# Nanobody variants against a bacterial cupin domain-containing protein

Target, a cupin domain-containing protein: MKPEIRTEMRGGKGNVELLHILGEDGLNQRGRLFAEITLEPGCSIGYHEHHGESEIFYILQGQGMVSDNGTPVSVKAGDCAICQDGQGHSIENTGNEMLRFMALIIFAGN

Starting nanobody (both chains are numbered sequentially): QVQLVESGGGLVQAEGSLRLSCLVSGDISSITYLGWYRQAPGKQREFVARILHDGYAEYADSVRGRFTISKDNSKKTLYLQMGSLQPEDTAVYYCRLRSRRSYWGQGTQVTVSS

Predicted starting complex, target first:
Amino acid sequence: MKPEIRTEMRGGKGNVELLHILGEDGLNQRGRLFAEITLEPGCSIGYHEHHGESEIFYILQGQGMVSDNGTPVSVKAGDCAICQDGQGHSIENTGNEMLRFMALIIFAGN
Amino acid sequence: QVQLVESGGGLVQAEGSLRLSCLVSGDISSITYLGWYRQAPGKQREFVARILHDGYAEYADSVRGRFTISKDNSKKTLYLQMGSLQPEDTAVYYCRLRSRRSYWGQGTQVTVSS
């Protein structure tokens, strides 16, 4: 698998590496993204909202800052951050090493 | 209650262009994304492109740089501008609306000849 590179994703800083693991078919139509994301120091995914879905970040390596619906929250390896349906979030690598995390987007349902 | 009608398919020479349209009708209170999928003969339906509620677009690797997804909210129409078409792009193209459930159009055939 080759990583996808997105620049200034969602209005953020620098590059975002996405290693796509499972898409919507692999998630049995219950989600649309399961990827390992890598941010170099100072890089970020800009603030954005989720509608009809939620997104989970699970931190594998490094340190960062998540805007959790506007509230800054520090994260490190082992931490989990969740953006619920109707909320927004961002994530920035505030450390000196790679910030690496799993991202999972699941659809809201009954 | 929601209906999707694709149009704009047809026969085109390799390296040519087509624009697909998808007219969305019915009562839509919440949309996660609008998107395009395609299914070639003997293959599973695959993702092509999607545009989220806020206009953010995502593309499959195989079409990035050649296809552009867009929407016109006033016309309730989703578009797929397809350029640099290759025979491998031959498929039935489906419009999809994802909300709390999925709605699919009936599809439009795109055939790319060499």

Every structure here is computed, and every effect on binding is a prediction from those structures, not a measurement.

## CDR1 and the target's His51 and Phe107

The first variant combines I31F in CDR1 with R98T in CDR3. The binder's Ile31 only grazes target His51, while its Arg98 rests against target Phe107. I read the pair as a large predicted loss for binding. The variant has no reliable placement on the target. A bulkier ring at 31 or a shorter side chain at 98 could be responsible, and the starting design remains the incumbent.

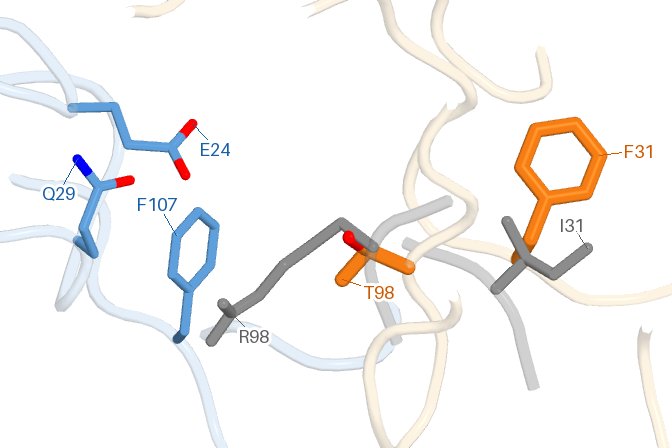
R98T and I31F are shown with target Glu24, Gln29 and Phe107, with old side chains in gray, new ones in orange and target residues in blue. Only one of the repeated predictions is pictured each time, with dashes for its possible hydrogen bonds; the text goes by what most predictions agree on, which may be fewer bonds.

Next come T32S in CDR1 and Y56D in CDR2. Thr32 hydrogen-bonds to the backbone of target His51 and packs against Glu53 and Phe107; Tyr56 hydrogen-bonds to target Arg6 and lies against Arg10. This variant is predicted to be a worse binder than the incumbent. Ser32 still holds His51 and gains a hydrogen bond to Glu53, and Asp56 forms salt bridges with both arginines. However, the binder's Glu58 and Arg64 lose their bridges to target Arg6 and Glu4. The new charge pairs may simply displace old ones while giving up aromatic packing.

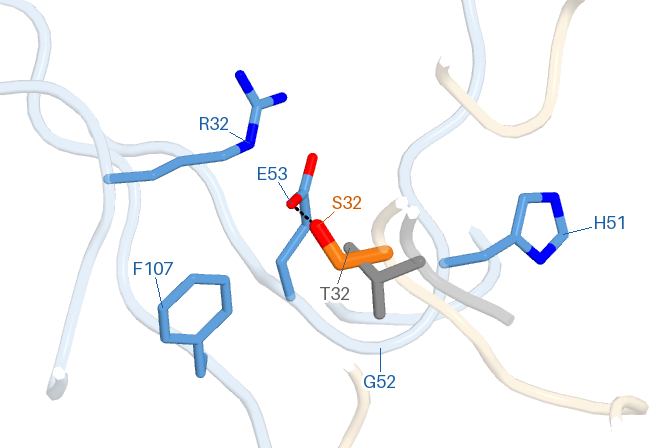
T32S is shown with target Arg32, His51, Glu53 and Phe107.

## CDR2 and the target's Arg10

D54Y changes a CDR2 aspartate that forms a salt bridge with target Arg10, and R100H changes a CDR3 arginine that brushes target Gly109 and Asn110. The expected effect is much weaker binding. No dependable complex emerges. Tyrosine cannot supply the charge that paired with Arg10, which makes it the likelier cause.

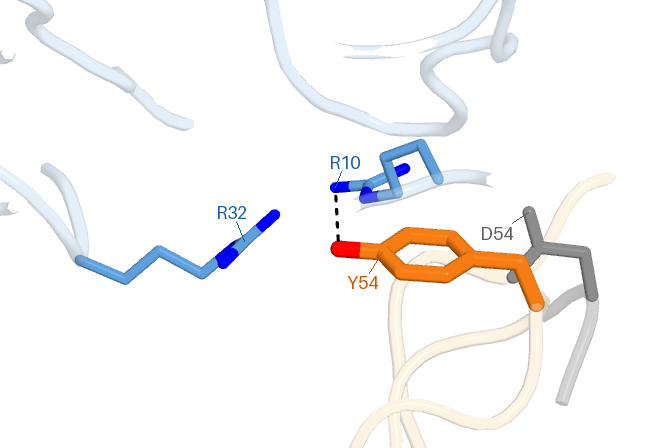
D54Y is shown with target Arg10 and Arg32.

D54S alters the same partner of target Arg10, this time alongside R98K, at the arginine lying on target Phe107. The predicted verdict is far worse. Ser54 hydrogen-bonds to Arg10 and Lys98 still meets Phe107, but the binder's Arg96 loses its hydrogen bond to target Gln29. A neutral hydrogen bond seems a poor substitute for the salt bridge, though the lysine may contribute too.

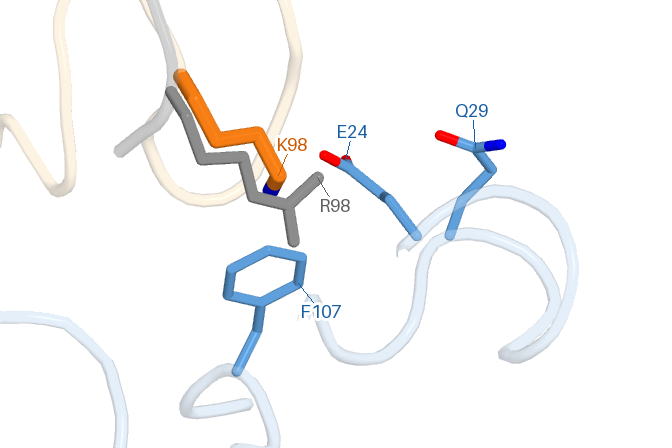
R98K is shown with target Glu24, Gln29 and Phe107.

R50G and D54L both fall in CDR2. Arg50 packs against target Arg32 despite their like charges, and Asp54 pairs with target Arg10. The modelled complex binds far less tightly than the incumbent's, and its arrangement is uncertain. Any relief from repulsion is apparently outweighed by losing the Arg50 side chain, the Asp54 charge, or both.

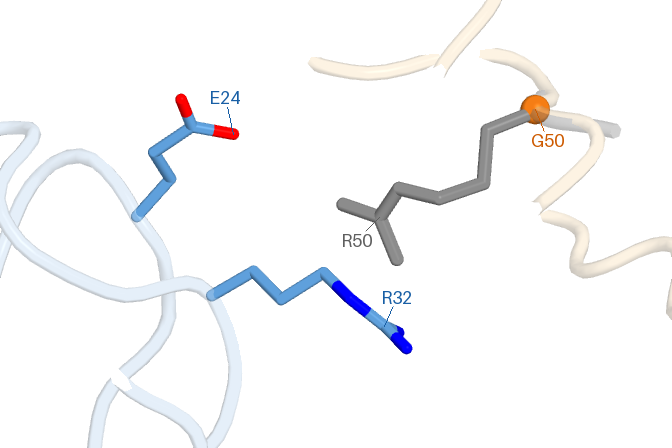
R50G is shown with target Glu24 and Arg32, with the variant laid onto the earlier design's pose.

## Around the target's Arg32 and Phe107

Y33F in CDR1 comes with R98Q. Tyr33 packs against target Arg32 and Phe107 and hydrogen-bonds to Glu24, while Arg98 also touches Phe107. Under these changes, predicted affinity moves upward, and this variant becomes the incumbent. Phe33 keeps the ring's packing without the hydrogen bond, Gln98 stays on Phe107, and the binder's Arg96 lets go of target Gln29. These contacts do not explain the gain, but they suggest that the ring at 33 matters more than its hydroxyl.

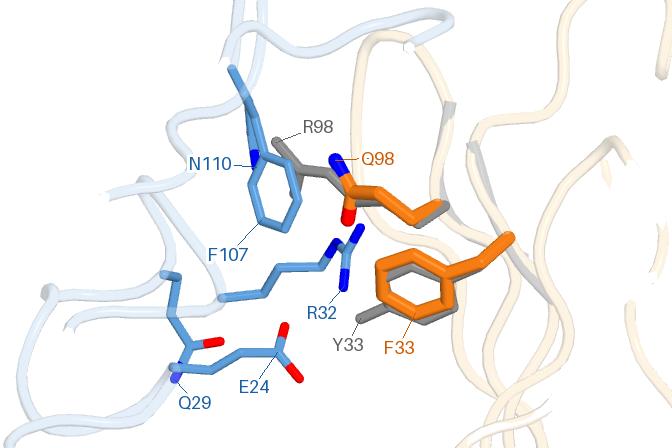
Y33F and R98Q are shown with target Glu24, Gln29, Arg32, Phe107 and Asn110.

The following variant carries L52N and D54S in CDR2, where Leu52 has been lying against target Arg32 and Asp54 bridges to target Arg10. As I see it, the prediction is a heavy loss for binding. The nanobody finds no convincing position. Serine again removes the negative charge, and a polar asparagine may add to the cost by replacing a nonpolar contact.

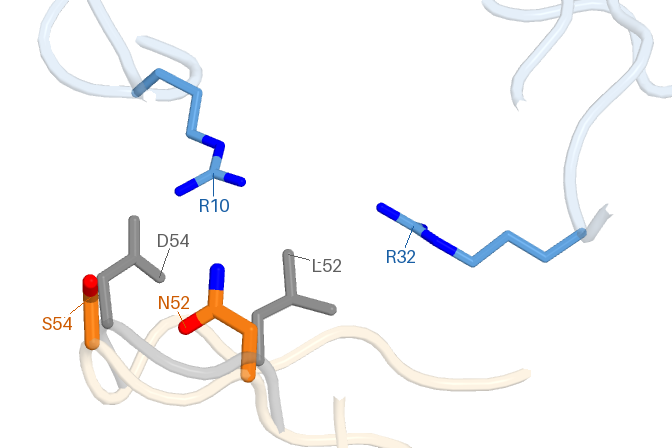
L52N and D54S are shown with target Arg10 and Arg32, with the variant laid onto the earlier design's pose.

F33R replaces the ring against target Arg32 and Phe107, and E58R replaces a CDR2 glutamate that forms salt bridges with target Arg6 and Arg32. Against this target, the variant is computed to be a much worse binder than the incumbent. Its placement cannot be trusted. Both changes bring positive charge toward target arginines, so repulsion is a plausible reason.

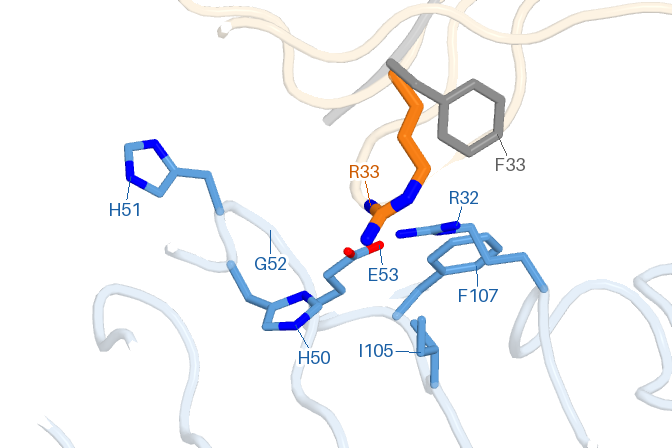
F33R is shown with target Arg32, His51, Glu53 and Phe107, with the variant laid onto the earlier design's pose.

D54L is now paired with S102I. Asp54 holds target Arg10, whereas Ser102 in CDR3 has no lasting contact with the target. The likely effect, as modelled, is that binding gets far weaker. No reliable complex forms. Suspicion falls mainly on the lost salt bridge, although isoleucine could disturb CDR3 indirectly.

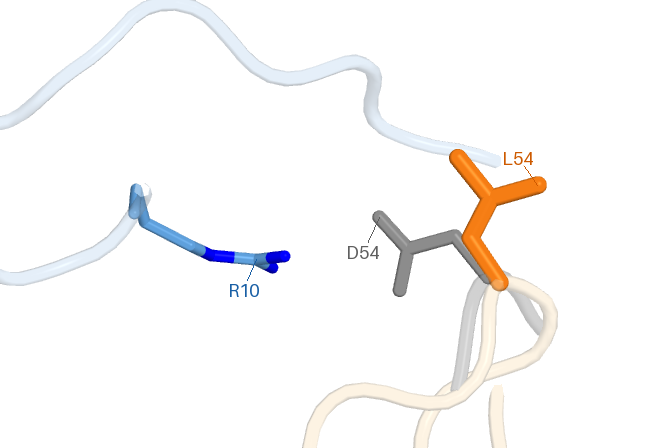
D54L is shown with target Arg10, with the variant laid onto the earlier design's pose.

Q98R returns arginine to the place where Gln98 touches target Phe107, and S102G trims the serine that has no steady target partner. The computed call is better, and both changes join Phe33 in the new incumbent.

Arg98 packs on Phe107 and also hydrogen-bonds to the backbone of target Gly109, while Gly102 has no steady contact. Elsewhere, the binder's Arg45 gains a salt bridge to target Asp25, and its Arg96 regains target Gln29. In exchange, binder Arg50 and Tyr56 lose their links to target Glu24 and Arg6, and binder Arg64 approaches the like-charged Arg6. Arginine's reach may help, or glycine may let CDR3 settle differently; the variant does not separate the two.

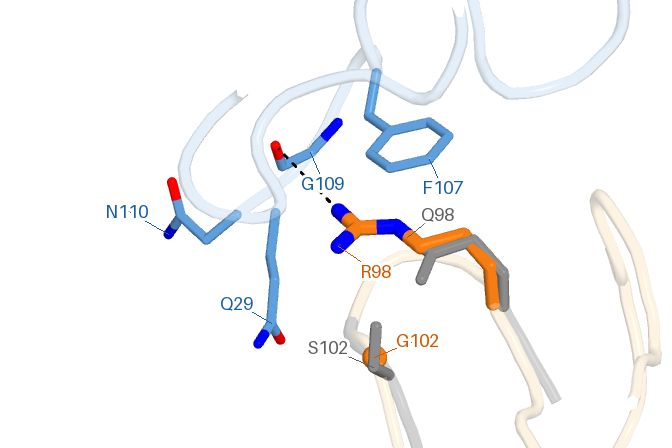
Q98R and S102G are shown with target Gln29, Phe107, Gly109 and Asn110.

## CDR3 and the target's Glu24, Gln29 and Gly109

D54H alters the partner of target Arg10, while R96V alters a CDR3 arginine that bridges to target Glu24 and hydrogen-bonds to Gln29. The resulting complex is predicted to bind far less tightly than the incumbent's. It has no well-defined arrangement, probably because neither new side chain can maintain its predecessor's charge pair.

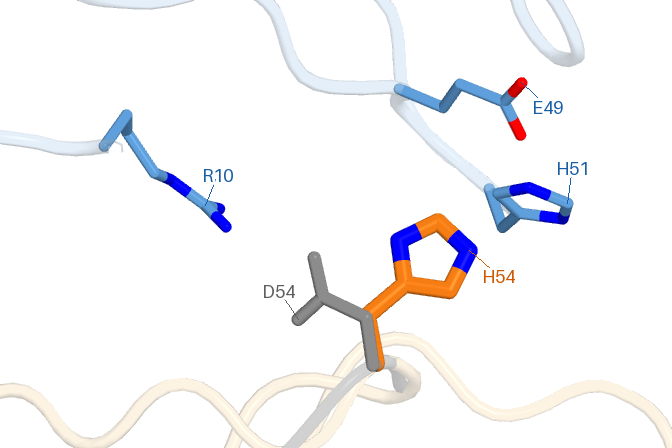
D54H is shown with target Arg10, Glu49 and His51, with the variant laid onto the earlier design's pose.

Y56A shortens the tyrosine lying on target Arg10, and R96M replaces the arginine that holds target Glu24 and Gln29. With these changes, computed affinity moves sharply downward. Ala56 hardly reaches Arg10, and Met96 has no steady partner. The binder's Arg50 and Arg100 pick up salt bridges to target Glu24 and Asp85, but its links to target Asp25 and Gly109 disappear. Methionine offers length without charge, which probably suits the acidic Glu24 poorly, and the missing ring may also count.

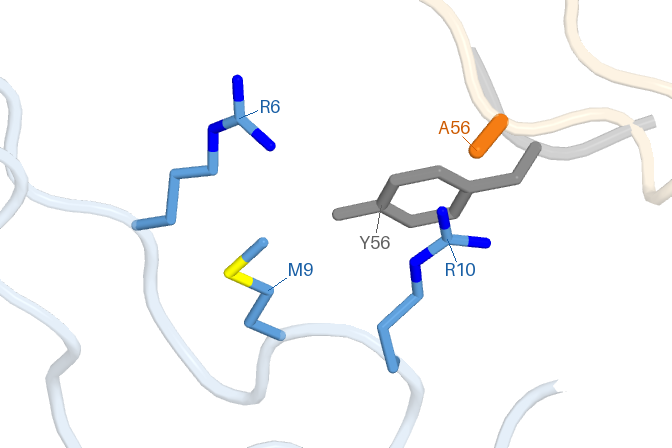
Y56A is shown with target Arg6, Met9 and Arg10.

H53K in CDR2 accompanies R98F. His53 packs on target His51 and hydrogen-bonds to the Glu49 backbone; Arg98 contacts target Phe107 and the Gly109 backbone. I take this as a large predicted loss for binding. Both replacements keep the packing but lose the backbone hydrogen bond, and the binder's contacts with target Asp25 and Asn110 also suffer. Packing alone may be insufficient at these sites.

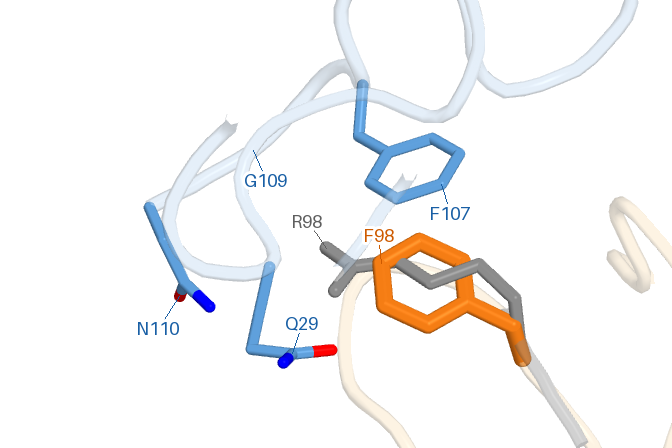
R98F is shown with target Gln29, Phe107, Gly109 and Asn110.

L52I reshapes a leucine that now only skims target Arg10 and Arg32, while R98E reverses the charge beside target Phe107 and Gly109. The variant is expected to be a much worse binder than the incumbent. Ile52 makes the same light contacts. Glu98 stays on Phe107 but cannot donate the hydrogen bond to Gly109, and the binder's Arg45 and Trp104 release target Asp25 and Gln29. The charge reversal looks the likelier cause.

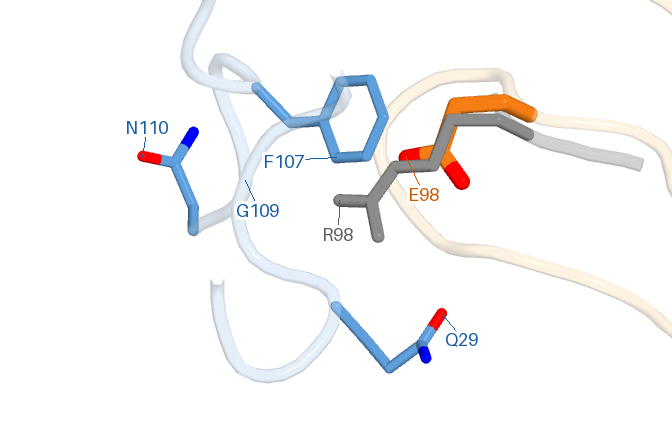
R98E is shown with target Gln29, Phe107, Gly109 and Asn110.

## The patch between the target's Glu24 and His51

F33W enlarges the ring against target Arg32 and Phe107, and H53Q replaces the histidine touching target Glu49 and His51. The predicted effect is that binding weakens greatly. Trp33 extends its packing to target Glu24, while Gln53 keeps His51 but loses the bond to Glu49. The binder's Thr32 and Arg98 also lose contact with target Glu53 and Gly109, so the larger ring may be nudging its neighbours out of place.

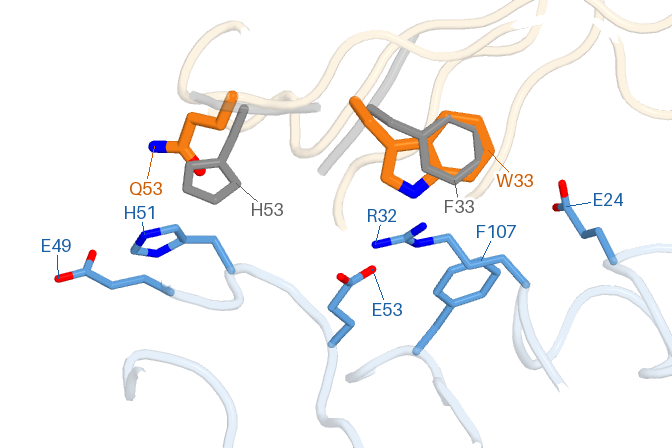
F33W and H53Q are shown with target Glu24, Arg32, Glu49, His51 and Phe107.

R50S and L52V shorten the arginine packed against target Arg32 and the leucine skimming target Arg10 and Arg32. The modelled verdict is far worse. Ser50 has no steady contact, Val52 remains peripheral, and the binder's hydrogen bonds from His53, Arg100 and Trp104 to the target are lost. Arg50's packing may be worth more than its like charge costs, since arginine's flat end can stack against another arginine.

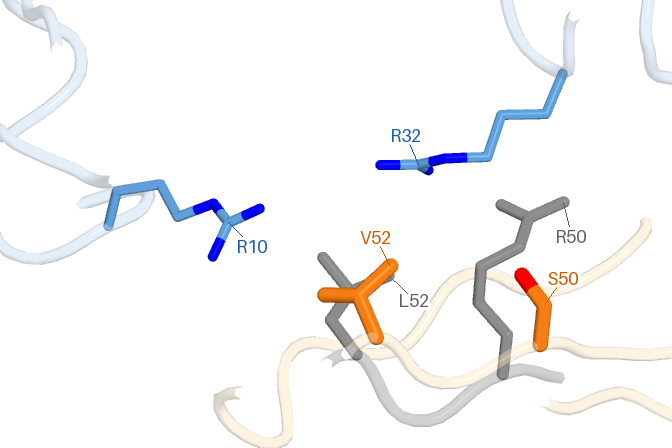
L52V and R50S are shown with target Arg10 and Arg32.

F33H and R96Y change the ring on target Arg32 and Phe107 and the arginine holding target Glu24 and Gln29. This complex is computed to bind much less tightly than the incumbent's. Both new residues hydrogen-bond to Glu24, but His33 no longer packs on Arg32, and Tyr96 supplies neither the salt bridge nor the bond to Gln29. The added hydrogen bonds apparently do not repay those losses.

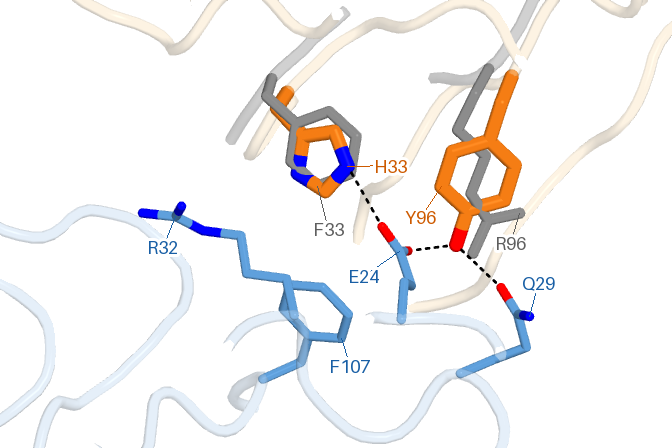
F33H and R96Y are shown with target Glu24, Gln29, Arg32 and Phe107.

## The whole interface

The best design differs from the start by Y33F and S102G, with position 98 back at arginine. It is predicted to bind far better than the starting nanobody, and its modelled interface is confident.

Final sequence: QVQLVESGGGLVQAEGSLRLSCLVSGDISSITFLGWYRQAPGKQREFVARILHDGYAEYADSVRGRFTISKDNSKKTLYLQMGSLQPEDTAVYYCRLRSRRGYWGQGTQVTVSS

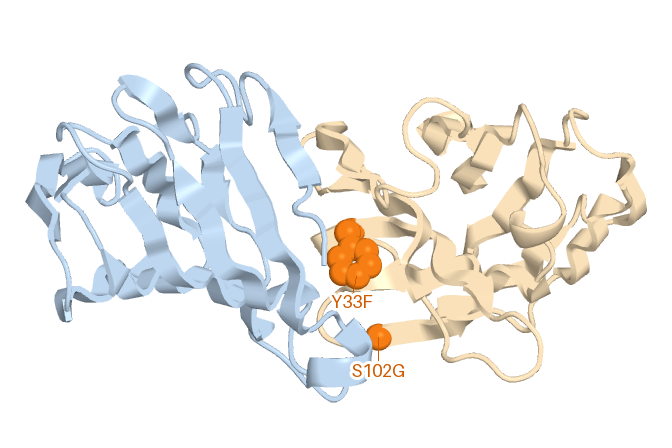
The whole final complex is shown with the target in pale blue, the binder in pale orange and the side chains that differ from the start as orange spheres.

Because the changes came in pairs, preferences at single positions are inferences. The predictions favor a binder that answers the target's charges. Binder Asp54 pairs with target Arg10, and every variant replacing it fares far worse. Binder Glu58 meets target Arg6 and Arg32, while binder Arg96, Arg45 and Arg64 meet target Glu24, Asp25 and Glu4, respectively.

For packing, the predictions favor binder Phe33 against target Arg32 and Phe107, Tyr56 against target Arg10, and a full-length Arg50 against target Arg32. Binder Thr32, His53 and Arg98 combine packing with hydrogen bonds to the target's backbone. Glutamine is tolerated at 98, but the best design has arginine there and glycine at 102.

The predictions argue against neutralizing positions 54 or 96, putting positive charge at 33 and 58, shrinking 50 or 56, and placing an acid at 98. At 33, they favor a plain phenyl ring over a larger or more polar one.